Interviewer: The starting design is a 76-residue minibinder against bacterial large ribosomal subunit protein bL21.

The target: MYAVLVTGGKQYRVAQGEKLRIEKLEVEVGSEIKFDNILLLGDSDGIKIGDALSGAAVTATVLSQGRADKVRIIKFRRRKHHMKRQGHRQYYTEIEITGIAGGSK

The starting design: GPEETDRRVLAHAEINGRELVALVKKEKYSADTARWLAGMFAEDYVGRAKSDEAKRRVRRTMRKYERRALAVVAAQ

A model of the two together, with the target as the first chain:
């Protein structure tokens, strides 16, 4: 089972137990977060969207607050100008997905 | 069996493609969101399909619904 949630203006595909970095949130490490802005749920039966998402939510625990390292982009030399903008450092919140609650059937 | 799985996957892609278009209209999603959602549907159903032929048909189906969703966005 996976979900797509929206936070910080960005979309993230997540599964239970997954650790990921998201756009920084001002929350304490160890806090539990509930994400109610769910765009879709996918399970063994298919994809749920729209009204089928009533009651859907994702819970996560904050693992850390940090700053991303610069990205090395040697394999895309012909697009240096584009890739340079992707090499700056960004602040992030690292979370672990603790639960995905399904919507109505 | 694999052939029944592929038939179900293709049928679900058609149903959910239509629901995606309706949802884009109802929620007034942006073109970028509509493309992203159509891409997510395509990747998901391709991963469920067993045969290469079914995977190609899923991609074709989801491109159809992506275009329809984008037409809805443009009309708004």
């Amino acid at each position: 089972m996976y979900a797509v949630l929206v936070t910080g203006g960005k979309q993230y595909r997540v599964a239970q137990g997954e650790k990921l970095r998201i756009e920084k949130l001002e929350v304490e490490v160890g806090s539990e977060i509930k994400f109610d802005n769910i765009l879709l749920l996918g399970d063994s039966d298919g994809i749920k969207i729209g009204d089928a998402l009533s009651g859907a939510a994702v819970t996560a625990t904050v693992l850390s607050q940090g700053r991303a390292d610069k990205v090395r982009i040697i394999k895309f030399r012909r697009r240096k100008h584009h890739m340079k903008r992707q090499g700056h450092r960004q602040y992030y919140t690292e979370i672990e997905i603790t639960g995905i609650a399904g919507g109505s059937k | 069996g694999p052939e029944e799985t592929d038939r179900r996957v293709l049928a679900h892609a058609e149903i959910n493609g239509r629901e995606l278009v309706a949802l884009v209209k109802k929620e007034k999603y942006s073109a970028d969101t509509a493309r992203w959602l159509a891409g997510m549907f395509a990747e998901d159903y391709v991963g469920r399909a067993k045969s290469d032929e079914a995977k190609r048909r899923v991609r074709r189906t989801m491109r159809k619904y992506e275009r329809r969703a984008l037409a809805v966005v443009a009309a708004q």

How does it sit?

Designer: Every structure and binding outcome here is computed rather than measured. On the binder's first helix, N16 hydrogen-bonds to the backbone of target I47, E19 and L23 lie against target I49, and K26 forms a salt bridge with target D51. On its second helix, W36, L37 and M40 cover the target's Y2, V4, Q11, R13 and L39, while binder F41, D44, Y45 and R48 meet the target stretch from D43 to I49.

Interviewer: Is the binder replacement D44→W predicted to hold the target more firmly than the start does?

Designer: No, less firmly. Binder D44, on the second helix, hydrogen-bonds to target Y2 and rests against both it and target I47. The mutant cannot be placed reliably, but I infer that a bulky indole is a poor substitute for a small carboxylate that accepts the tyrosine's hydrogen bond.

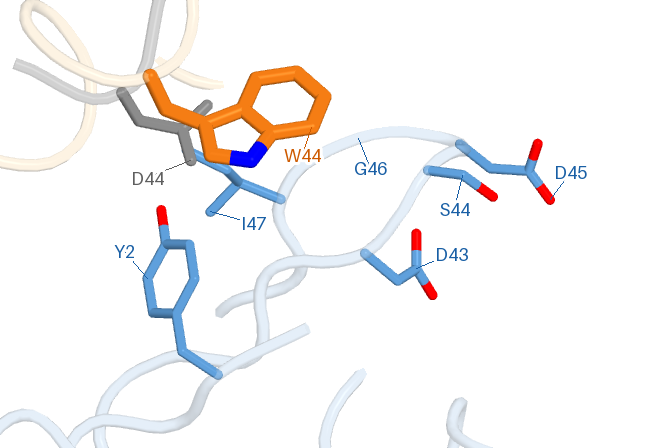
Binder D44→W near target Y2 and I47, with the old side chain gray, the new one orange and target residues blue. Here and below, any dashes link polar atoms that lie close in one sampled model; the description keeps to bonds found in a majority of the models.

Interviewer: Is the L23→F mutant worth pursuing?

Designer: No, it is predicted to bind worse. Binder L23 fits against target I49 and G50. A rigid ring may be harder to accommodate there, though the mutant's placement is too uncertain to show a clash.

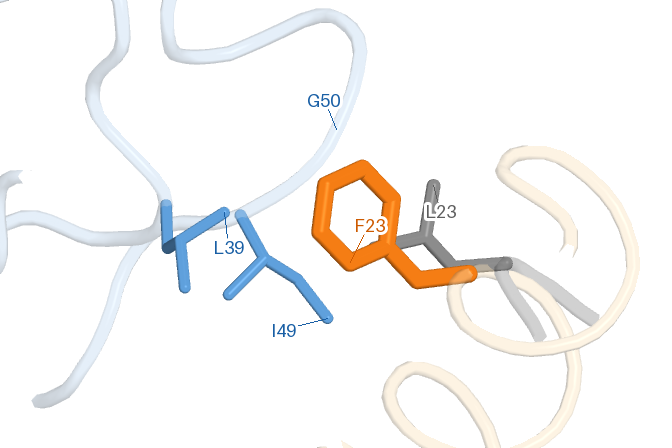
Binder L23→F beside target L39, I49 and G50.

Interviewer: Where does Y45→I land relative to the running best, which is still the start?

Designer: Below it in predicted binding. Binder Y45, on the second helix, leans on target I47. No dependable arrangement emerges with isoleucine, so the contacts leave the loss unexplained.

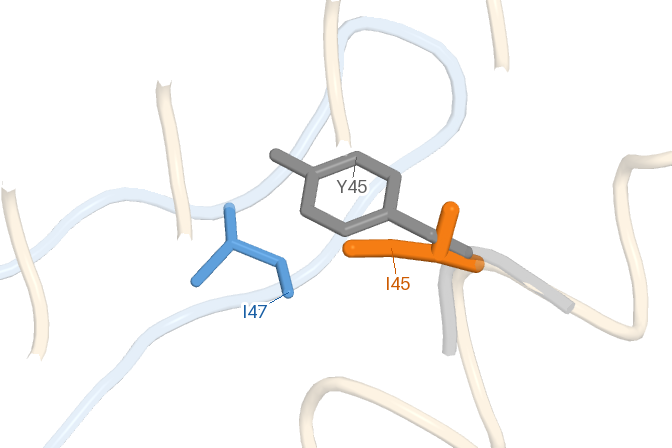
Binder Y45→I next to target I47.

Interviewer: Do H12→K, L23→T and W36→Y together strengthen or weaken the modelled complex?

Designer: They weaken it. Beforehand, binder H12 on the first helix grazes target D45, L23 meets target I49 and G50, and W36 covers target V4 and Q11. The mutant has no trustworthy placement. Threonine and tyrosine offer less nonpolar surface than the residues they replace, which may matter, but no single replacement can be blamed.

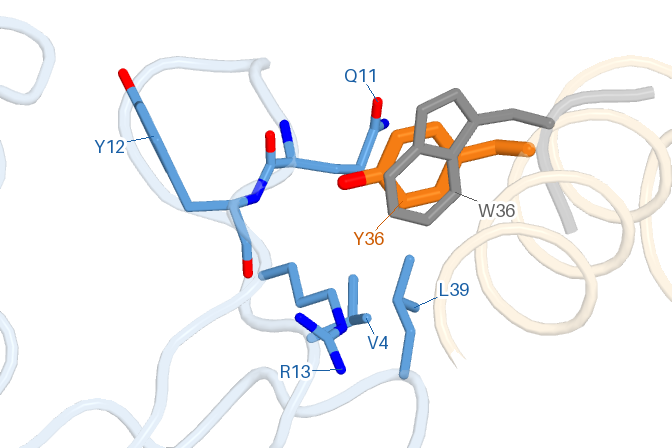
Binder W36→Y among target V4, Q11, Y12 and R13.

Interviewer: Before I put F41→I on the order sheet, is it expected to hurt binding?

Designer: No, it is predicted to help, and this mutant becomes the running best. Binder F41, on the second helix, touches target I47 and I49, whereas isoleucine keeps only I47. Meanwhile, binder Y45 gains contact with target G46 and a hydrogen bond to the backbone of target I47. The compact, branched side chain may let the helix settle more favorably.

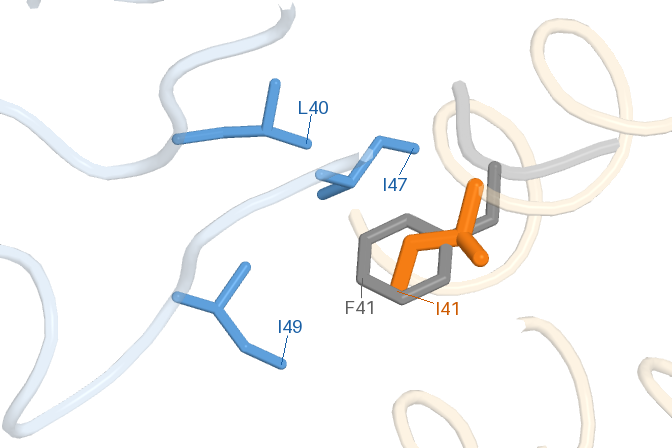
Binder F41→I with target L40, I47 and I49.

Interviewer: I'm curious whether R48→T leaves the target more firmly bound in the prediction.

Designer: No, far less firmly. Binder R48 reaches from the second helix to hydrogen-bond with the backbone of target D43 and S44, and lies along target G46. The mutant's position is unresolved, but threonine is probably too short to reach those backbone carbonyls.

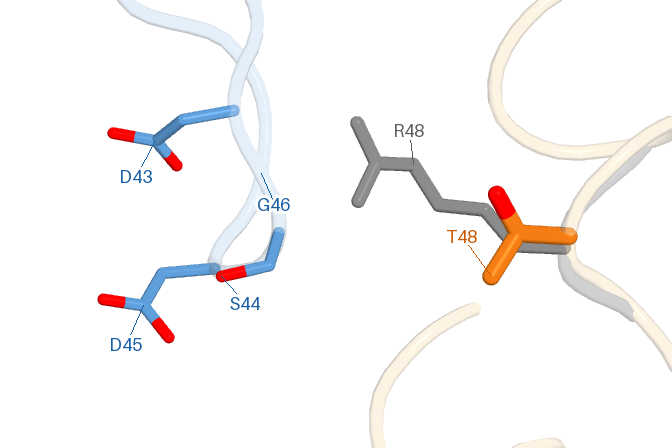
Binder R48→T, laid onto the earlier design's pose, near target D43, S44 and G46.

Interviewer: Is E19→Q worth pursuing?

Designer: Not for predicted binding, which is about unchanged, so E19 stays. Either side chain rests on target I49 from the first helix, and binder N16 picks up packing against target I47. The similar carbon stems of glutamate and glutamine seem to matter more here than charge.

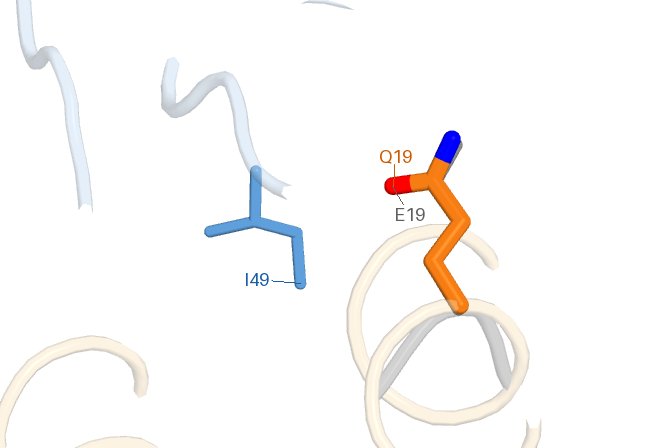
Binder E19→Q against target I49.

Interviewer: Where does L23→I land against the running best?

Designer: On par, as computed, so L23 stays. Isoleucine keeps contact with target G50 but loses I49, while binder N16 gains packing on target I47. This position apparently tolerates another aliphatic side chain of the same size.

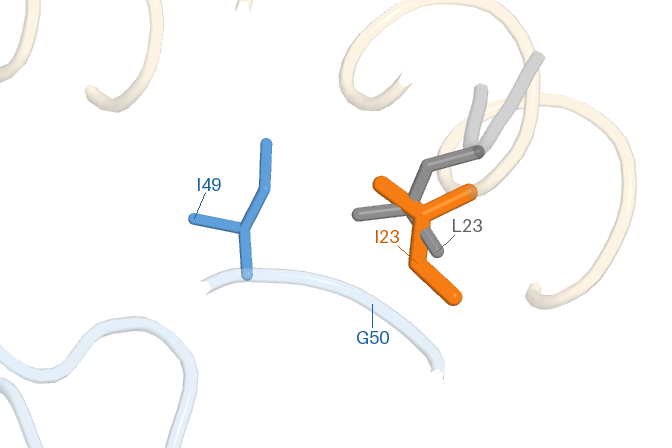
Binder L23→I beside target I49 and G50.

Interviewer: Do H12→R, M40→Y and R48→S strengthen or weaken the predicted complex?

Designer: They weaken it greatly. In the running best, binder H12 hydrogen-bonds to the backbone of target D45, M40 lies against target R13, and R48 holds the backbone of target D43 and S44. The mutant yields no reliable geometry. Losing R48 is a plausible cause, given the threonine result, but these replacements are not separated.

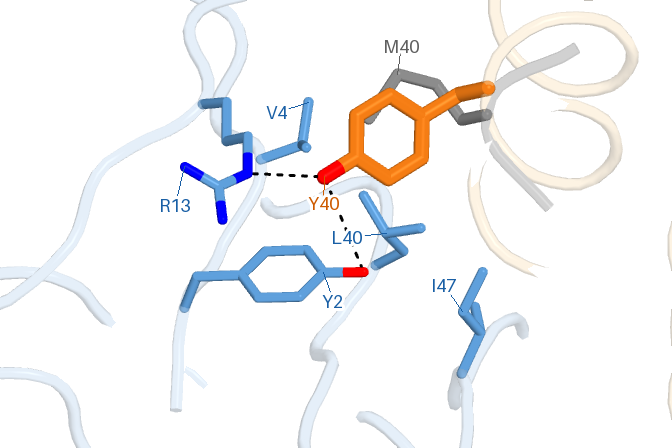
Binder M40→Y among target Y2, V4, R13 and L40.

Interviewer: Before I order Y29→L, does it hurt predicted binding?

Designer: No, it helps, and it joins I41 in the running best. Binder Y29, in the loop between the helices, only brushes target L39, and leucine makes no steady target contact. Elsewhere, binder N16 gains packing on target I47 and I49, and binder W36 on target R13, while binder L23 loses target G50. The benefit may be indirect, through how the loop sets the helices.

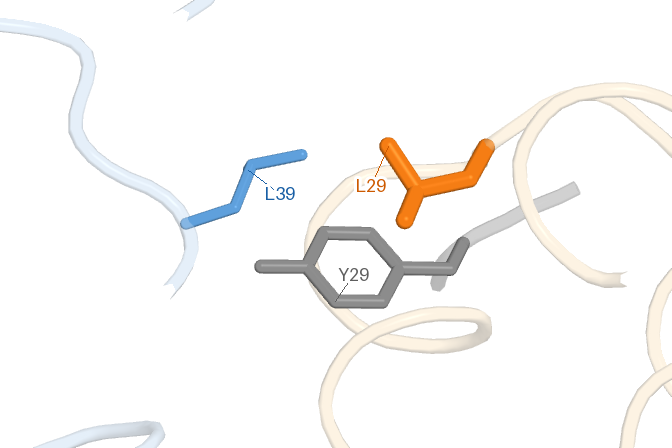
Binder Y29→L near target L39.

Interviewer: Does I41→L leave the target more firmly bound in the model?

Designer: No, far less firmly. Leucine keeps isoleucine's contacts with target L40 and I47 and even adds I49. However, binder N16 loses its packing on target I47, and binder Y45 loses its hydrogen bond to that residue's backbone. Isoleucine branches closer to the main chain, and I infer that this shape lets its neighbors seat better.

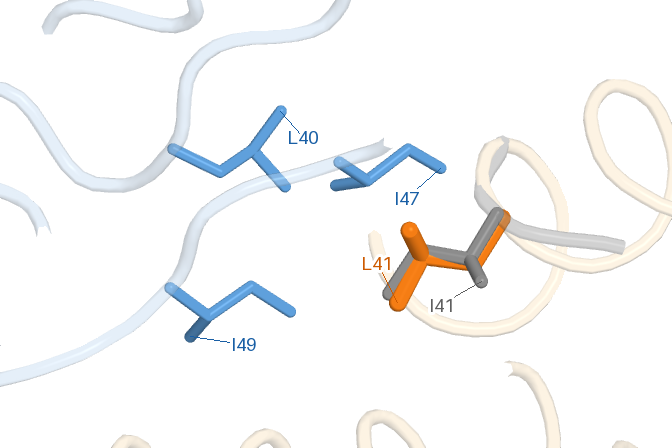
Binder I41→L with target L40, I47 and I49.

Interviewer: Is there reason to pursue H12→M?

Designer: Not for binding, which is predicted to stay about the same, so H12 remains. Histidine skims target D45, and methionine skims target D45 and G46. Neither seems buried enough for its chemistry to count for much.

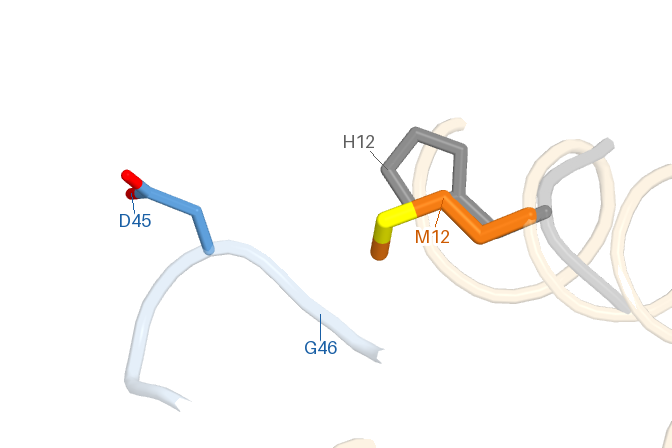
Binder H12→M near target D45 and G46.

Interviewer: Where does the mutant with E19→D, L23→F and M40→T land?

Designer: Below the running best in predicted binding. Binder D19 still meets target I49, and F23 adds target G50 to leucine's contacts with target L39 and I49. Binder M40 lies against target Y2, R13 and L40, whereas threonine only grazes Y2 and L40. Binder L37 gains target L40, and binder N16 loses target I49. A small polar residue may cover that patch poorly, but L23→F is also unfavorable alone in the starting design, so the cause stays open.

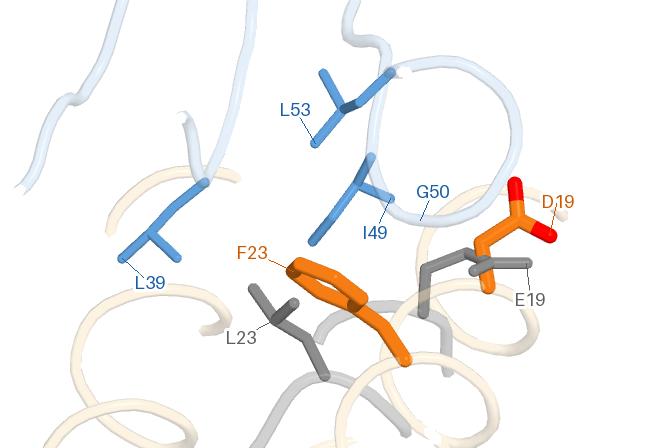
Binder L23→F and E19→D beside target L39, I49 and G50.

Interviewer: Do I15→R, M40→V and Y45→L strengthen or weaken the computed complex?

Designer: They strengthen it, and all three enter the running best. Binder position 15, on the first helix, has no steady target contact either way. Binder V40 keeps target Y2 and R13 but loses L40, and binder L45 stays against target I47 without tyrosine's hydrogen bond. Binder L37 shifts from target L39 to V4. Compact nonpolar side chains may suit these strands, though no replacement earns individual credit.

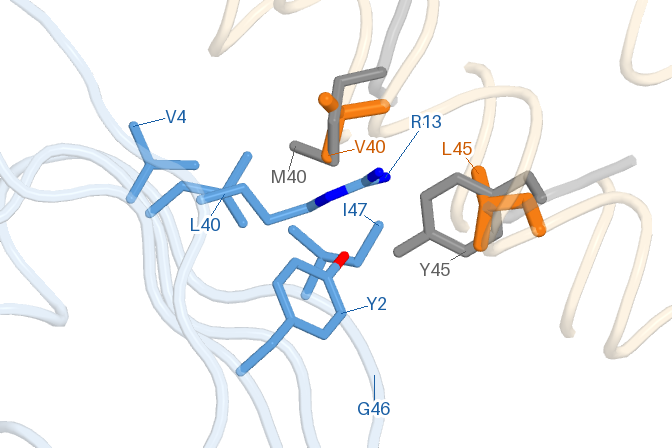
Binder M40→V and Y45→L with target Y2, R13, L40 and I47.

Interviewer: Before L45→I goes on the order sheet, is it expected to hurt?

Designer: No, it is essentially neutral in the prediction, and L45 stays. Both side chains rest on target I47, although binder N16 loses target I49. Isoleucine here fares worse than tyrosine in the starting design, so its effect may depend on the surrounding residues.

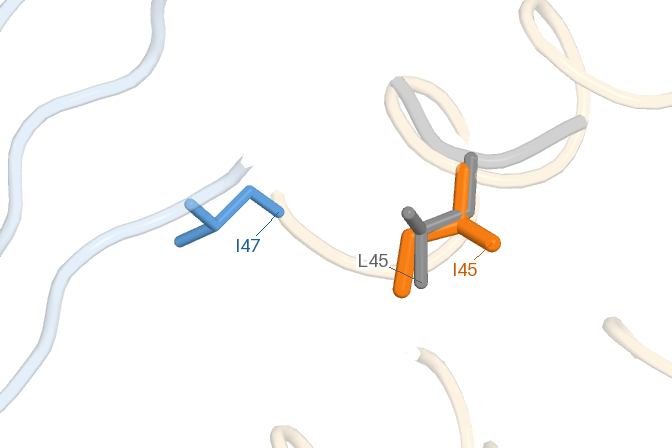
Binder L45→I next to target I47.

Interviewer: Is W36→F predicted to hold the target more firmly than the running best does?

Designer: Yes, more firmly, and it is carried forward. Phenylalanine keeps tryptophan's contacts with target V4, Q11, Y12 and R13. Nearby, binder L37 gains target L39 and L40, and binder V40 gains target V4. The smaller ring probably lets the second helix lie closer to the strands.

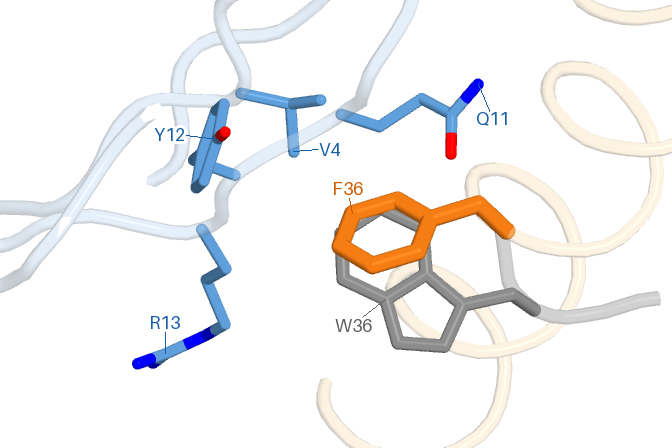
Binder W36→F among target V4, Q11, Y12 and R13.

Interviewer: Which design is best overall?

Designer: The one carrying I15→R, Y29→L, W36→F, M40→V, F41→I and Y45→L. Its predicted binding is far better than the start's, and its interface is confidently modelled.

Its sequence: GPEETDRRVLAHAERNGRELVALVKKEKLSADTARFLAGVIAEDLVGRAKSDEAKRRVRRTMRKYERRALAVVAAQ

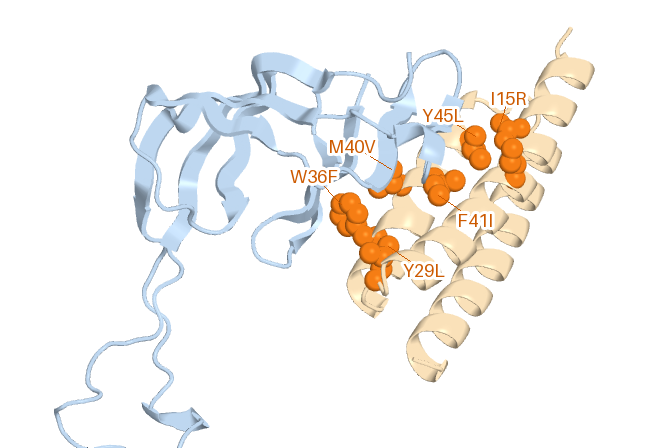
The whole final complex, with the target pale blue, the binder pale orange and side chains that differ from the start as orange spheres.

Interviewer: What does this target want from a binder?

Designer: The predictions favor a compact nonpolar face on the second helix. Binder F36 covers target V4 and Q11 through R13, with binder L37 and V40 alongside. Binder I41 fits against target L40, I47 and I49, and leucine or isoleucine at binder position 45 meets target I47. They also favor an aliphatic residue at binder position 23 and leucine in the loop at 29.

Polar contacts frame that face. The predictions favor keeping binder D44 for target Y2 and binder R48 for the backbone of target D43 and S44. Binder K26 pairs with target D51 and binder T33 with target Q11, though neither is varied. Binder positions 12 and 19 tolerate methionine and glutamine, respectively.

On the binder, the predictions argue against shortening R48, placing tryptophan at 44 or phenylalanine at 23, and treating leucine as interchangeable with isoleucine at 41.